Side-chain substitutions in a minibinder against YceD

The starting design is a 70-residue minibinder directed at YceD, the large ribosomal RNA subunit accumulation protein of a Betaproteobacteria bacterium. All structures and binding effects described here are predictions from modelled interfaces, not measurements.

The target sequence, possibly one domain of the protein, is: MTSTYDPRMLPLAAFARSGGQLPGSTPIADLPRLYAQSVDAAQEGEAHFHATGSERFDATGHPQVWLHVSGHCQLTLECQRCLRPARVGLDFERDFRFVANEALAAVEDEESEEDVLVFARQFDLLDLVEDELLMAMPLVPMHETCPVAPRFSVADANFDAAAPQPANPFAVLADLKRRPAAD

The starting binder is: FKSLSEKEENFLENIEKFIEILKDIKKRRGGQKSRFKKYKRRFIKTIEENFDFKYSKKIQKKLKKLRRLN

Predicted starting complex, target first:
Amino acid sequence: MTSTYDPRMLPLAAFARSGGQLPGSTPIADLPRLYAQSVDAAQEGEAHFHATGSERFDATGHPQVWLHVSGHCQLTLECQRCLRPARVGLDFERDFRFVANEALAAVEDEESEEDVLVFARQFDLLDLVEDELLMAMPLVPMHETCPVAPRFSVADANFDAAAPQPANPFAVLADLKRRPAAD
Amino acid sequence: FKSLSEKEENFLENIEKFIEILKDIKKRRGGQKSRFKKYKRRFIKTIEENFDFKYSKKIQKKLKKLRRLN
Repeated sequence: MTSTYDPRMLPLAAFARSGGQLPGSTPIADLPRLYAQSVDAAQEGEAHFHATGSERFDATGHPQVWLHVSGHCQLTLECQRCLRPARVGLDFERDFRFVANEALAAVEDEESEEDVLVFARQFDLLDLVEDELLMAMPLVPMHETCPVAPRFSVADANFDAAAPQPANPFAVLADLKRRPAAD
Repeated sequence: FKSLSEKEENFLENIEKFIEILKDIKKRRGGQKSRFKKYKRRFIKTIEENFDFKYSKKIQKKLKKLRRLN
């Protein structure tokens, strides 16, 4: 039923005209820019994506090439609360319309609800998925619930419980103990 | 002990990380310039919508640098 397309060489015009669908996955290790962001690269799994092509017509009857693309993965980033590795969910879902050149894309992208990109006869969909997942990373990654309570004191000198100061547990969260040593 | 300035420093470090990602997107072939500009706009909006850093001169300086990035 659905033919298998190469996600790195997607025939955009034919994919859009046929209303094609391309579900798939790829190891995060095959997305090198995303993979480089991981703090635990050996534990990374796959990124999942789904692309749907469509052909639409503008007000003058000219064909437009569209993609609807979604993707998601889990990536291991450093929690900014407890400084231990956190599995963070990344996801995106976006509509793209393709135009003939960079000048048009730059202008129309600012004016459109959808993202406007430059047409390519063989489109690297995985490169787009990687860009979108990179831009989906939170600026301040954190566990939903840290596996250990945030530390009470900055110096770990208070680790022996001689100087717990619960009044200020939040004031010194991420910065003071950025040691290269793993936990 | 951790002050707002320490949270600001971590935020600034993460902004620099994303700026490097944007620069890498810019270097790509095949019409990547429109993607770079789009992601730059989205990233600037994300920073501007963070009210806690609205009054930070360091963050405002980074935003100015980011807007000028081509």

The binder rests on the target through two helices. On the first, Phe11, Phe18, Ile21 and Leu22 cover a hydrophobic strip formed by the target's Leu134, Met135, Met137, Leu139 and Val140, while Asp24 and Arg28 pair with the target's Arg33 and Asp127, respectively. The second helix adds Tyr39 and Phe43 and presents Arg35, Lys38, Arg41 and Arg42 to an acidic surface comprising Asp109, Asp115, Asp127, Asp131 and Glu132. Throughout, Arg33, Gln37 and all residues numbered above 70 belong to the target. Each variant is built on, and compared with, the best design so far, termed the incumbent.

1. The predicted effect of Phe1→Tyr with Ile21→Thr is to reduce binding. Position 1 makes no stable contact in either form. Thr21, in the first helix, still touches Leu134 and adds Met135 as the pose shifts. A smaller, more polar side chain may suit this hydrophobic site less well, although the contacts show no clear defect.

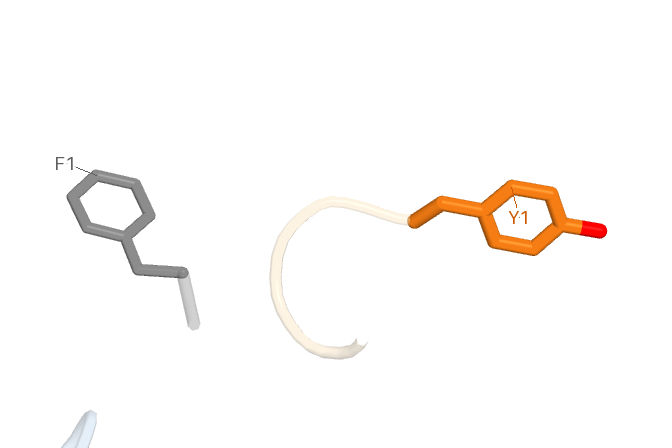
Phe1→Tyr, with the old binder laid onto the new pose and no target residue near enough to draw; close-ups show old side chains in gray, new ones in orange and target residues in blue. The close-ups each come from a single predicted structure, whose polar contacts are dashed; the text goes by what most predictions agree on, which may be fewer bonds.

2. The variant carrying Ile21→Gln and Arg28→Glu gives a large loss of predicted affinity. Gln21 retains Leu134 and hydrogen-bonds to the target's Gln37, but again puts a polar group at a hydrophobic site. Glu28 replaces a salt bridge to Asp127 with a like-charge approach. The pose moves, and Asp24 loses the target's Arg33. Either substitution could be responsible.

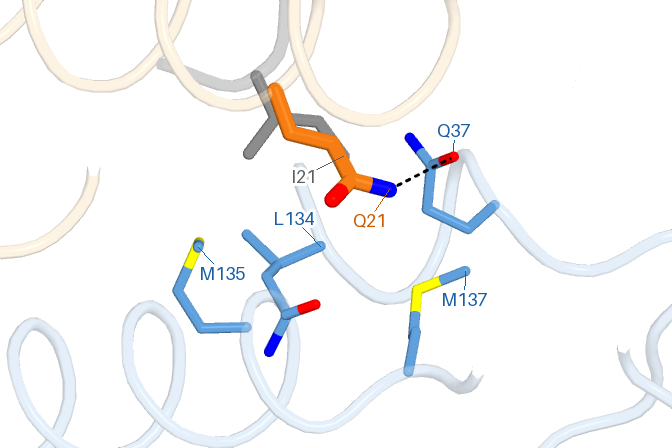
Ile21→Gln beside the target's Gln37, Leu134, Met135 and Met137.

3. Judged against the incumbent, Leu22→Asp with Arg41→Ala confers greatly diminished binding in the model. No reliable pose emerges, so only the former contacts can guide interpretation: Leu22 lies against Met135, and Arg41 pairs with Asp109. Burying a carboxylate against methionine would be costly, which makes position 22 a plausible cause.

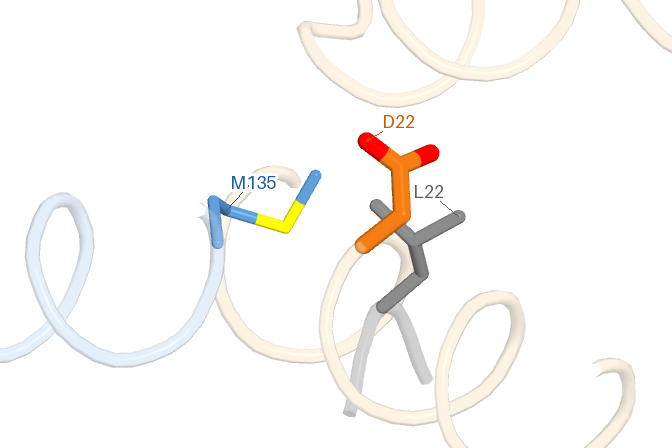
Leu22→Asp and the target's Met135.

4. With Glu13→Ala and Arg41→Tyr, binding holds about steady, according to the model. Position 13 has no lasting contact before or after. Tyr41, in the second helix, forfeits the Asp109 salt bridge and finds no new partner in the shifted pose. That bridge appears dispensable, which strengthens the case against Asp22 in the preceding variant. The starting design remains the incumbent.

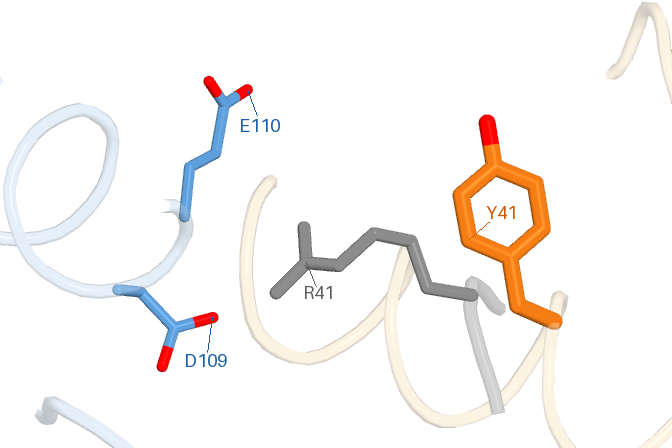
Arg41→Tyr near the target's Asp109 and Glu110.

5. Asn10→Phe with Arg42→Trp renders the binder far less potent in predicted binding. The complex cannot be modelled with confidence. In the incumbent, Asn10 only grazes Gln80, whereas Arg42 bridges Asp115 and Glu132 while lying against the like-charged Arg94. A bulky, neutral indole cannot supply those ionic links, which may explain the result.

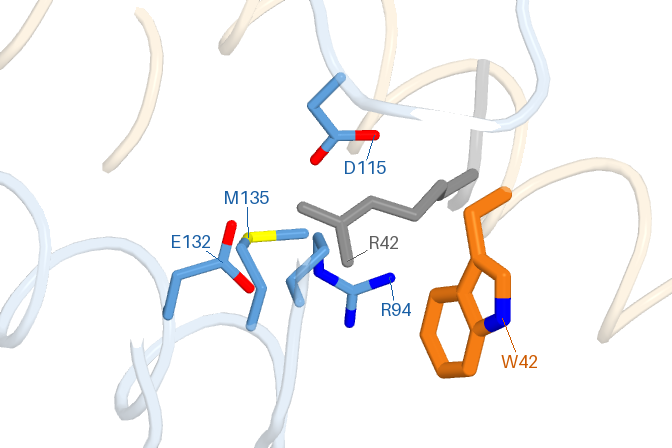
Arg42→Trp, laid onto the earlier design's pose, with the target's Arg94, Asp115, Glu132 and Met135.

6. Ser34→Val with Arg35→Tyr pushes predicted binding upward. Near the start of the second helix, Ser34 has a backbone hydrogen bond to Glu102; Val34 instead packs against Ala105 and Asp109. Tyr35 keeps the Leu117 contact but gives up the salt bridges to Asp127 and Asp131. The pose adjusts, and Gln32 reaches Val118. Nonpolar packing seems to serve better than charge here, although neither substitution can be credited alone. Both are carried forward in the new incumbent.

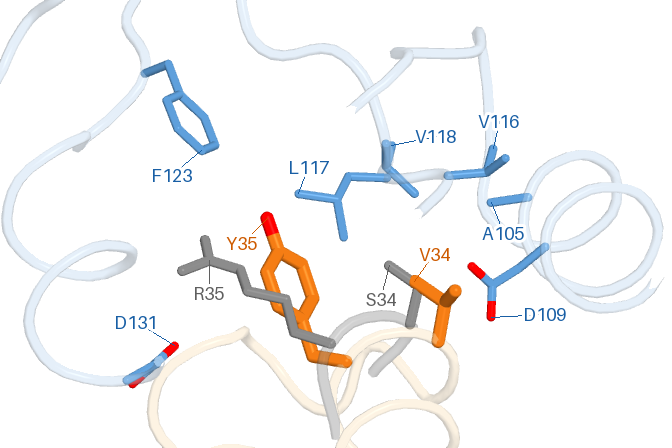
Ser34→Val and Arg35→Tyr among the target's Ala105, Asp109, Val116, Leu117, Val118, Phe123 and Asp131.

7. The modelled effect of Arg29→Val with Val34→Arg is to reduce binding sharply. Arg29, at the end of the first helix, contacts Asp127 and pairs with Asp131; Val29 does neither. Arg34 touches Asp109 without forming a salt bridge and loses Ala105. Arg28 takes over the Asp131 pairing in the altered pose, but Phe18 leaves Met135 and Lys33 loses its backbone bond to Glu102. An acidic neighbourhood alone does not seem to ensure that an added arginine helps.

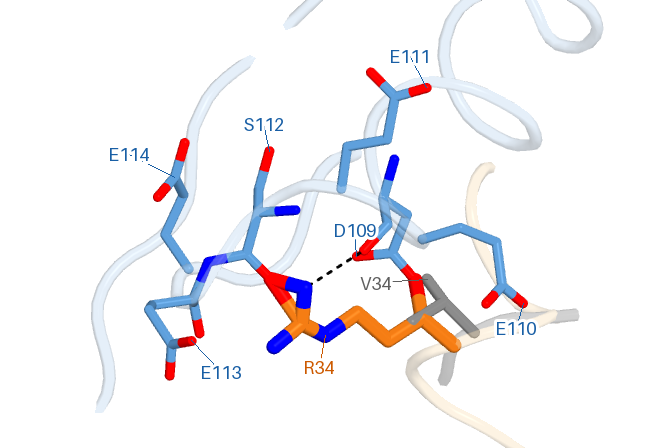
Val34→Arg, with the old binder laid onto the new pose, beside target residues Asp109 to Glu114.

8. The variant combining Ile25→His and Phe43→Leu shows a large loss of predicted affinity. His25, in the first helix, keeps Asp131 but loses Met135. Leu43, in the second, only brushes Met135 and Leu139, against which the phenyl ring packs in the incumbent. Leu22 also parts from Met135. Although Arg42 now reaches that methionine, the thinning of its hydrophobic cover probably accounts for the decline.

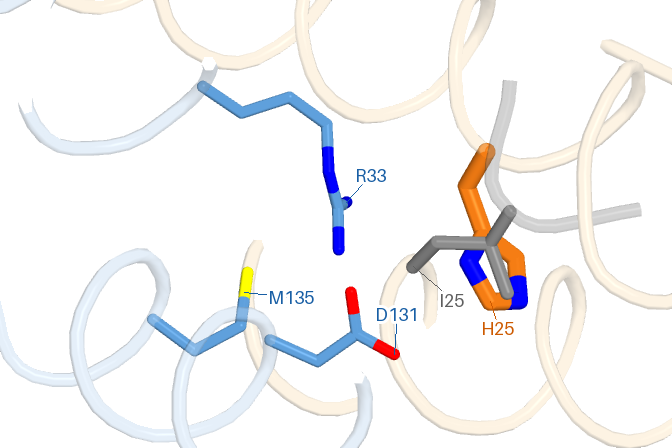
Ile25→His with the target's Arg33, Asp131 and Met135.

9. Relative to the incumbent, Asn10→Tyr with Arg42→Gln confers much weaker predicted binding. No credible pose is obtained. The substitutions remove an Asn10 hydrogen bond to Gln80 and the Arg42 bridges to Asp115 and Glu132. That glutamine fares as poorly as tryptophan suggests a need for the charge, but both variants also place an aromatic ring at position 10.

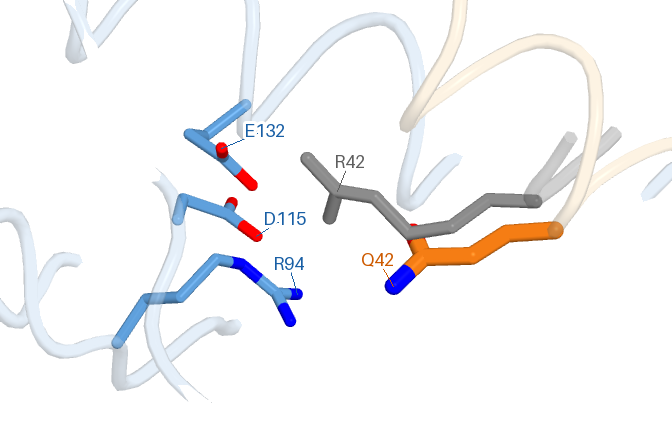
Arg42→Gln, laid onto the earlier design's pose, with the target's Arg94, Asp115 and Glu132.

10. With Tyr39→Gln and Asn50→Tyr, modelled binding rises. Gln39 preserves the hydrogen bond to Glu132 and the contact with Met135, while shedding the ring's packing against Asp131 and Glu132. Loop position 50, previously unengaged, now sets a tyrosine against Leu139 and Val140, and Tyr35 gains Asp115 and Leu128. Salt bridges from Lys38 to Asp115, Arg41 to Asp109 and Arg42 to Glu132 disappear, apparently outweighed by the added packing. The pair, whose contributions are not separated, joins the incumbent.

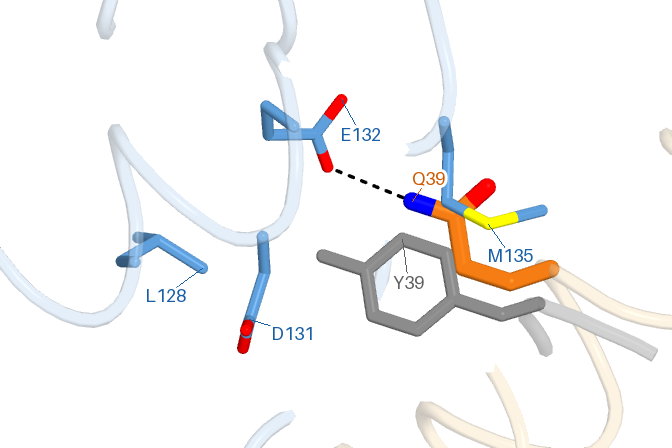
Tyr39→Gln with the target's Leu128, Asp131, Glu132 and Met135.

11. Phe11→Gln with Phe18→Met leaves the binder neither more nor less potent in predicted binding. Gln11 loses Val140 and only skims Gln80 and Leu139; Met18 holds Met135 and Met137 but releases Leu139. In the shifted pose, Ile15 meets Leu139 and Lys2 meets Leu83, which may compensate for the missing rings. The incumbent is retained.

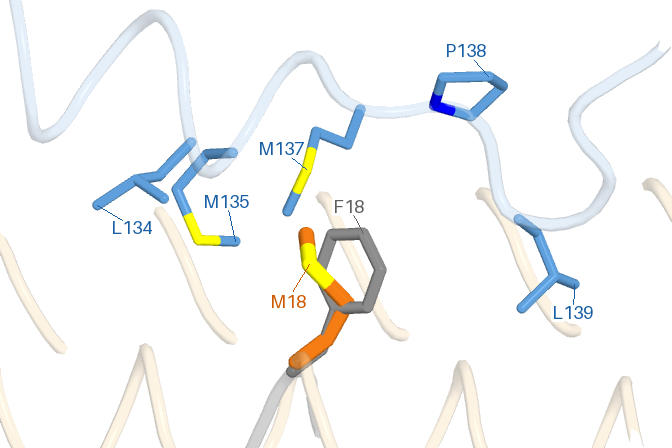
Phe18→Met against the target's Leu134, Met135, Met137, Pro138 and Leu139.

12. Leu22→Gln with Arg28→Pro drives predicted binding steeply downward. Gln22 exchanges packing on Met135 for a hydrogen bond to the Leu134 backbone. Pro28 loses the target's Arg33 and Asp127 and may distort the first helix. As the pose moves, Phe11 leaves Leu139 and Phe18 leaves Met135. As with Asp22, a polar group seems a poor replacement for leucine, though the proline confounds the comparison.

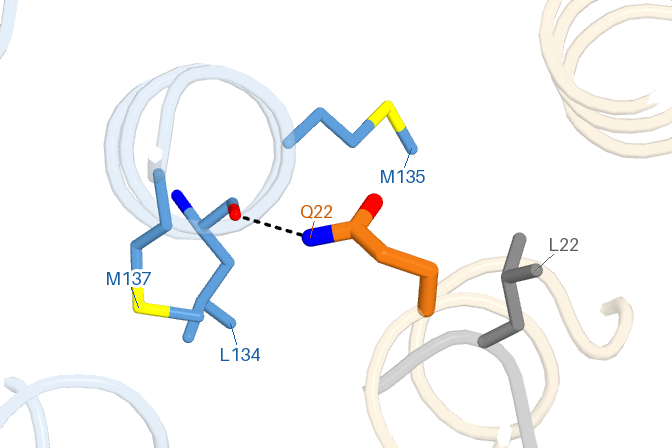
Leu22→Gln, with the old binder laid onto the new pose, beside the target's Leu134, Met135 and Met137.

13. The predicted effect of Arg28→Glu with Asp52→Glu is essentially nil. Loop position 52 stays out of contact. Glu28 still lies against the target's Arg33, but trades a like-charge neighbour there for another at Asp127, and Asp24 loses its salt bridge. Between oppositely charged target residues, either sign may be a compromise. This tolerance points toward Gln21 as the liability in variant 2, although the backgrounds differ. The incumbent stands.

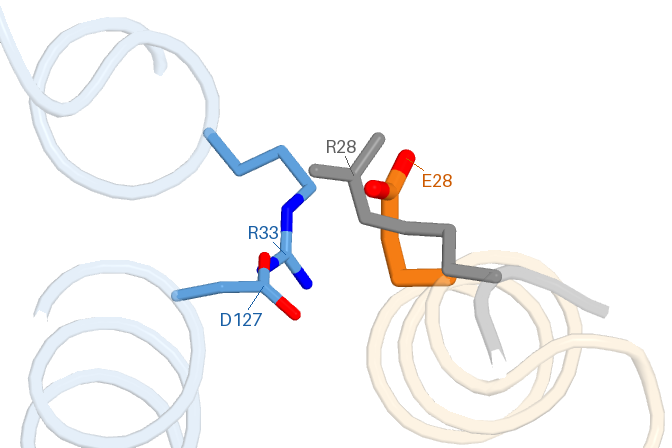
Arg28→Glu with the target's Arg33 and Asp127.

14. The variant with Asp24→Trp and Arg42→Asp gives a large loss of predicted affinity. Its placement on the target is unresolved. Trp24 cannot pair with the target's Arg33, but variant 13 loses that bridge without evident cost. Charge reversal at position 42 is the likelier cause, since it would confront Asp115 with another carboxylate, though tryptophan's bulk may contribute.

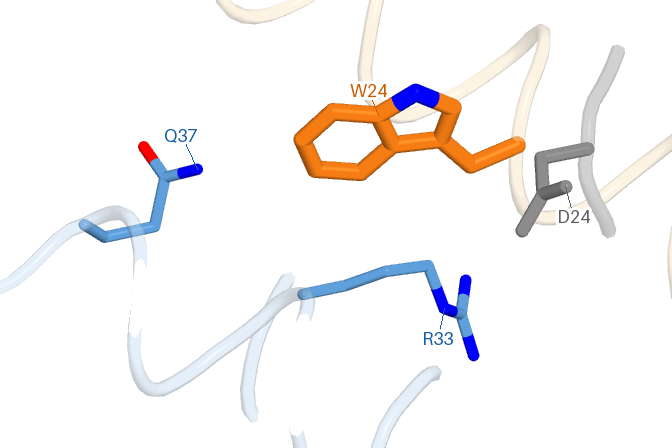
Asp24→Trp near the target's Arg33 and Gln37.

15. Judged against the incumbent, Arg29→Thr with Lys38→Ser confers diminished predicted binding. Thr29 loses the salt bridges to Asp127 and Asp131. Ser38 hydrogen-bonds to Asp115 but lacks the lysine's bonds to the backbone of Ser112 and Glu114. The pose shifts, and Arg42 switches from Asp115 to Glu132. Both positions seem to benefit from long, basic side chains.

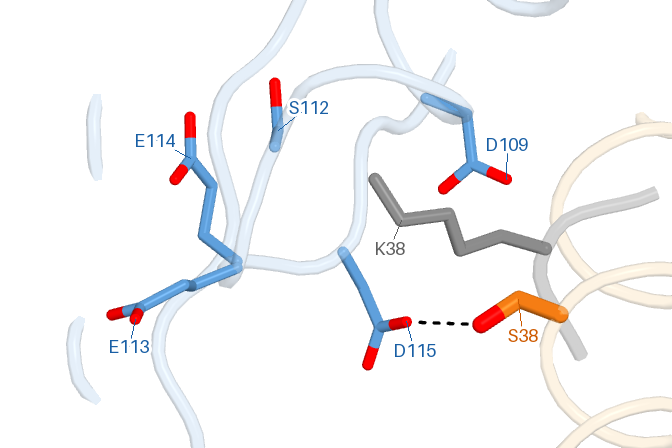
Lys38→Ser with the target's Asp109, Ser112, Glu113, Glu114 and Asp115.

The best design overall is variant 10, which carries Ser34→Val, Arg35→Tyr, Tyr39→Gln and Asn50→Tyr. Its interface is modelled with confidence, and it is predicted to bind far better than the starting design.

Its sequence is: FKSLSEKEENFLENIEKFIEILKDIKKRRGGQKVYFKKQKRRFIKTIEEYFDFKYSKKIQKKLKKLRRLN

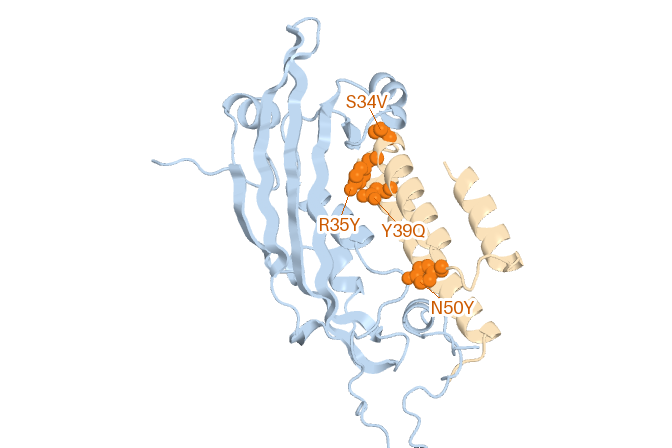
The final complex, with the target in pale blue, the binder in pale orange and side chains that differ from the start as orange spheres.

Because all substitutions come in pairs, the preferences at individual positions remain inferences. The predictions favor hydrophobic cover of the target's Leu134, Met135, Leu139 and Val140, supplied by aliphatic residues at binder positions 21, 22 and 25 and aromatic rings at 43 and 50. A second packing patch, Val34 and Tyr35, covers Ala105, Val116, Leu117 and Leu128. At the acidic surface they favor Arg42 against Asp115, Arg29 against Asp127 and Asp131, Lys38 reaching the loop backbone, and a hydrogen-bond donor such as Gln39 for Glu132. Positions 11, 18, 28 and 41 appear more accommodating. The changes to avoid, on these predictions, are polar residues at 21, 22 or 25, a smaller side chain at 43, arginine at 34, and loss of the positive charge at 29, 38 or, above all, 42.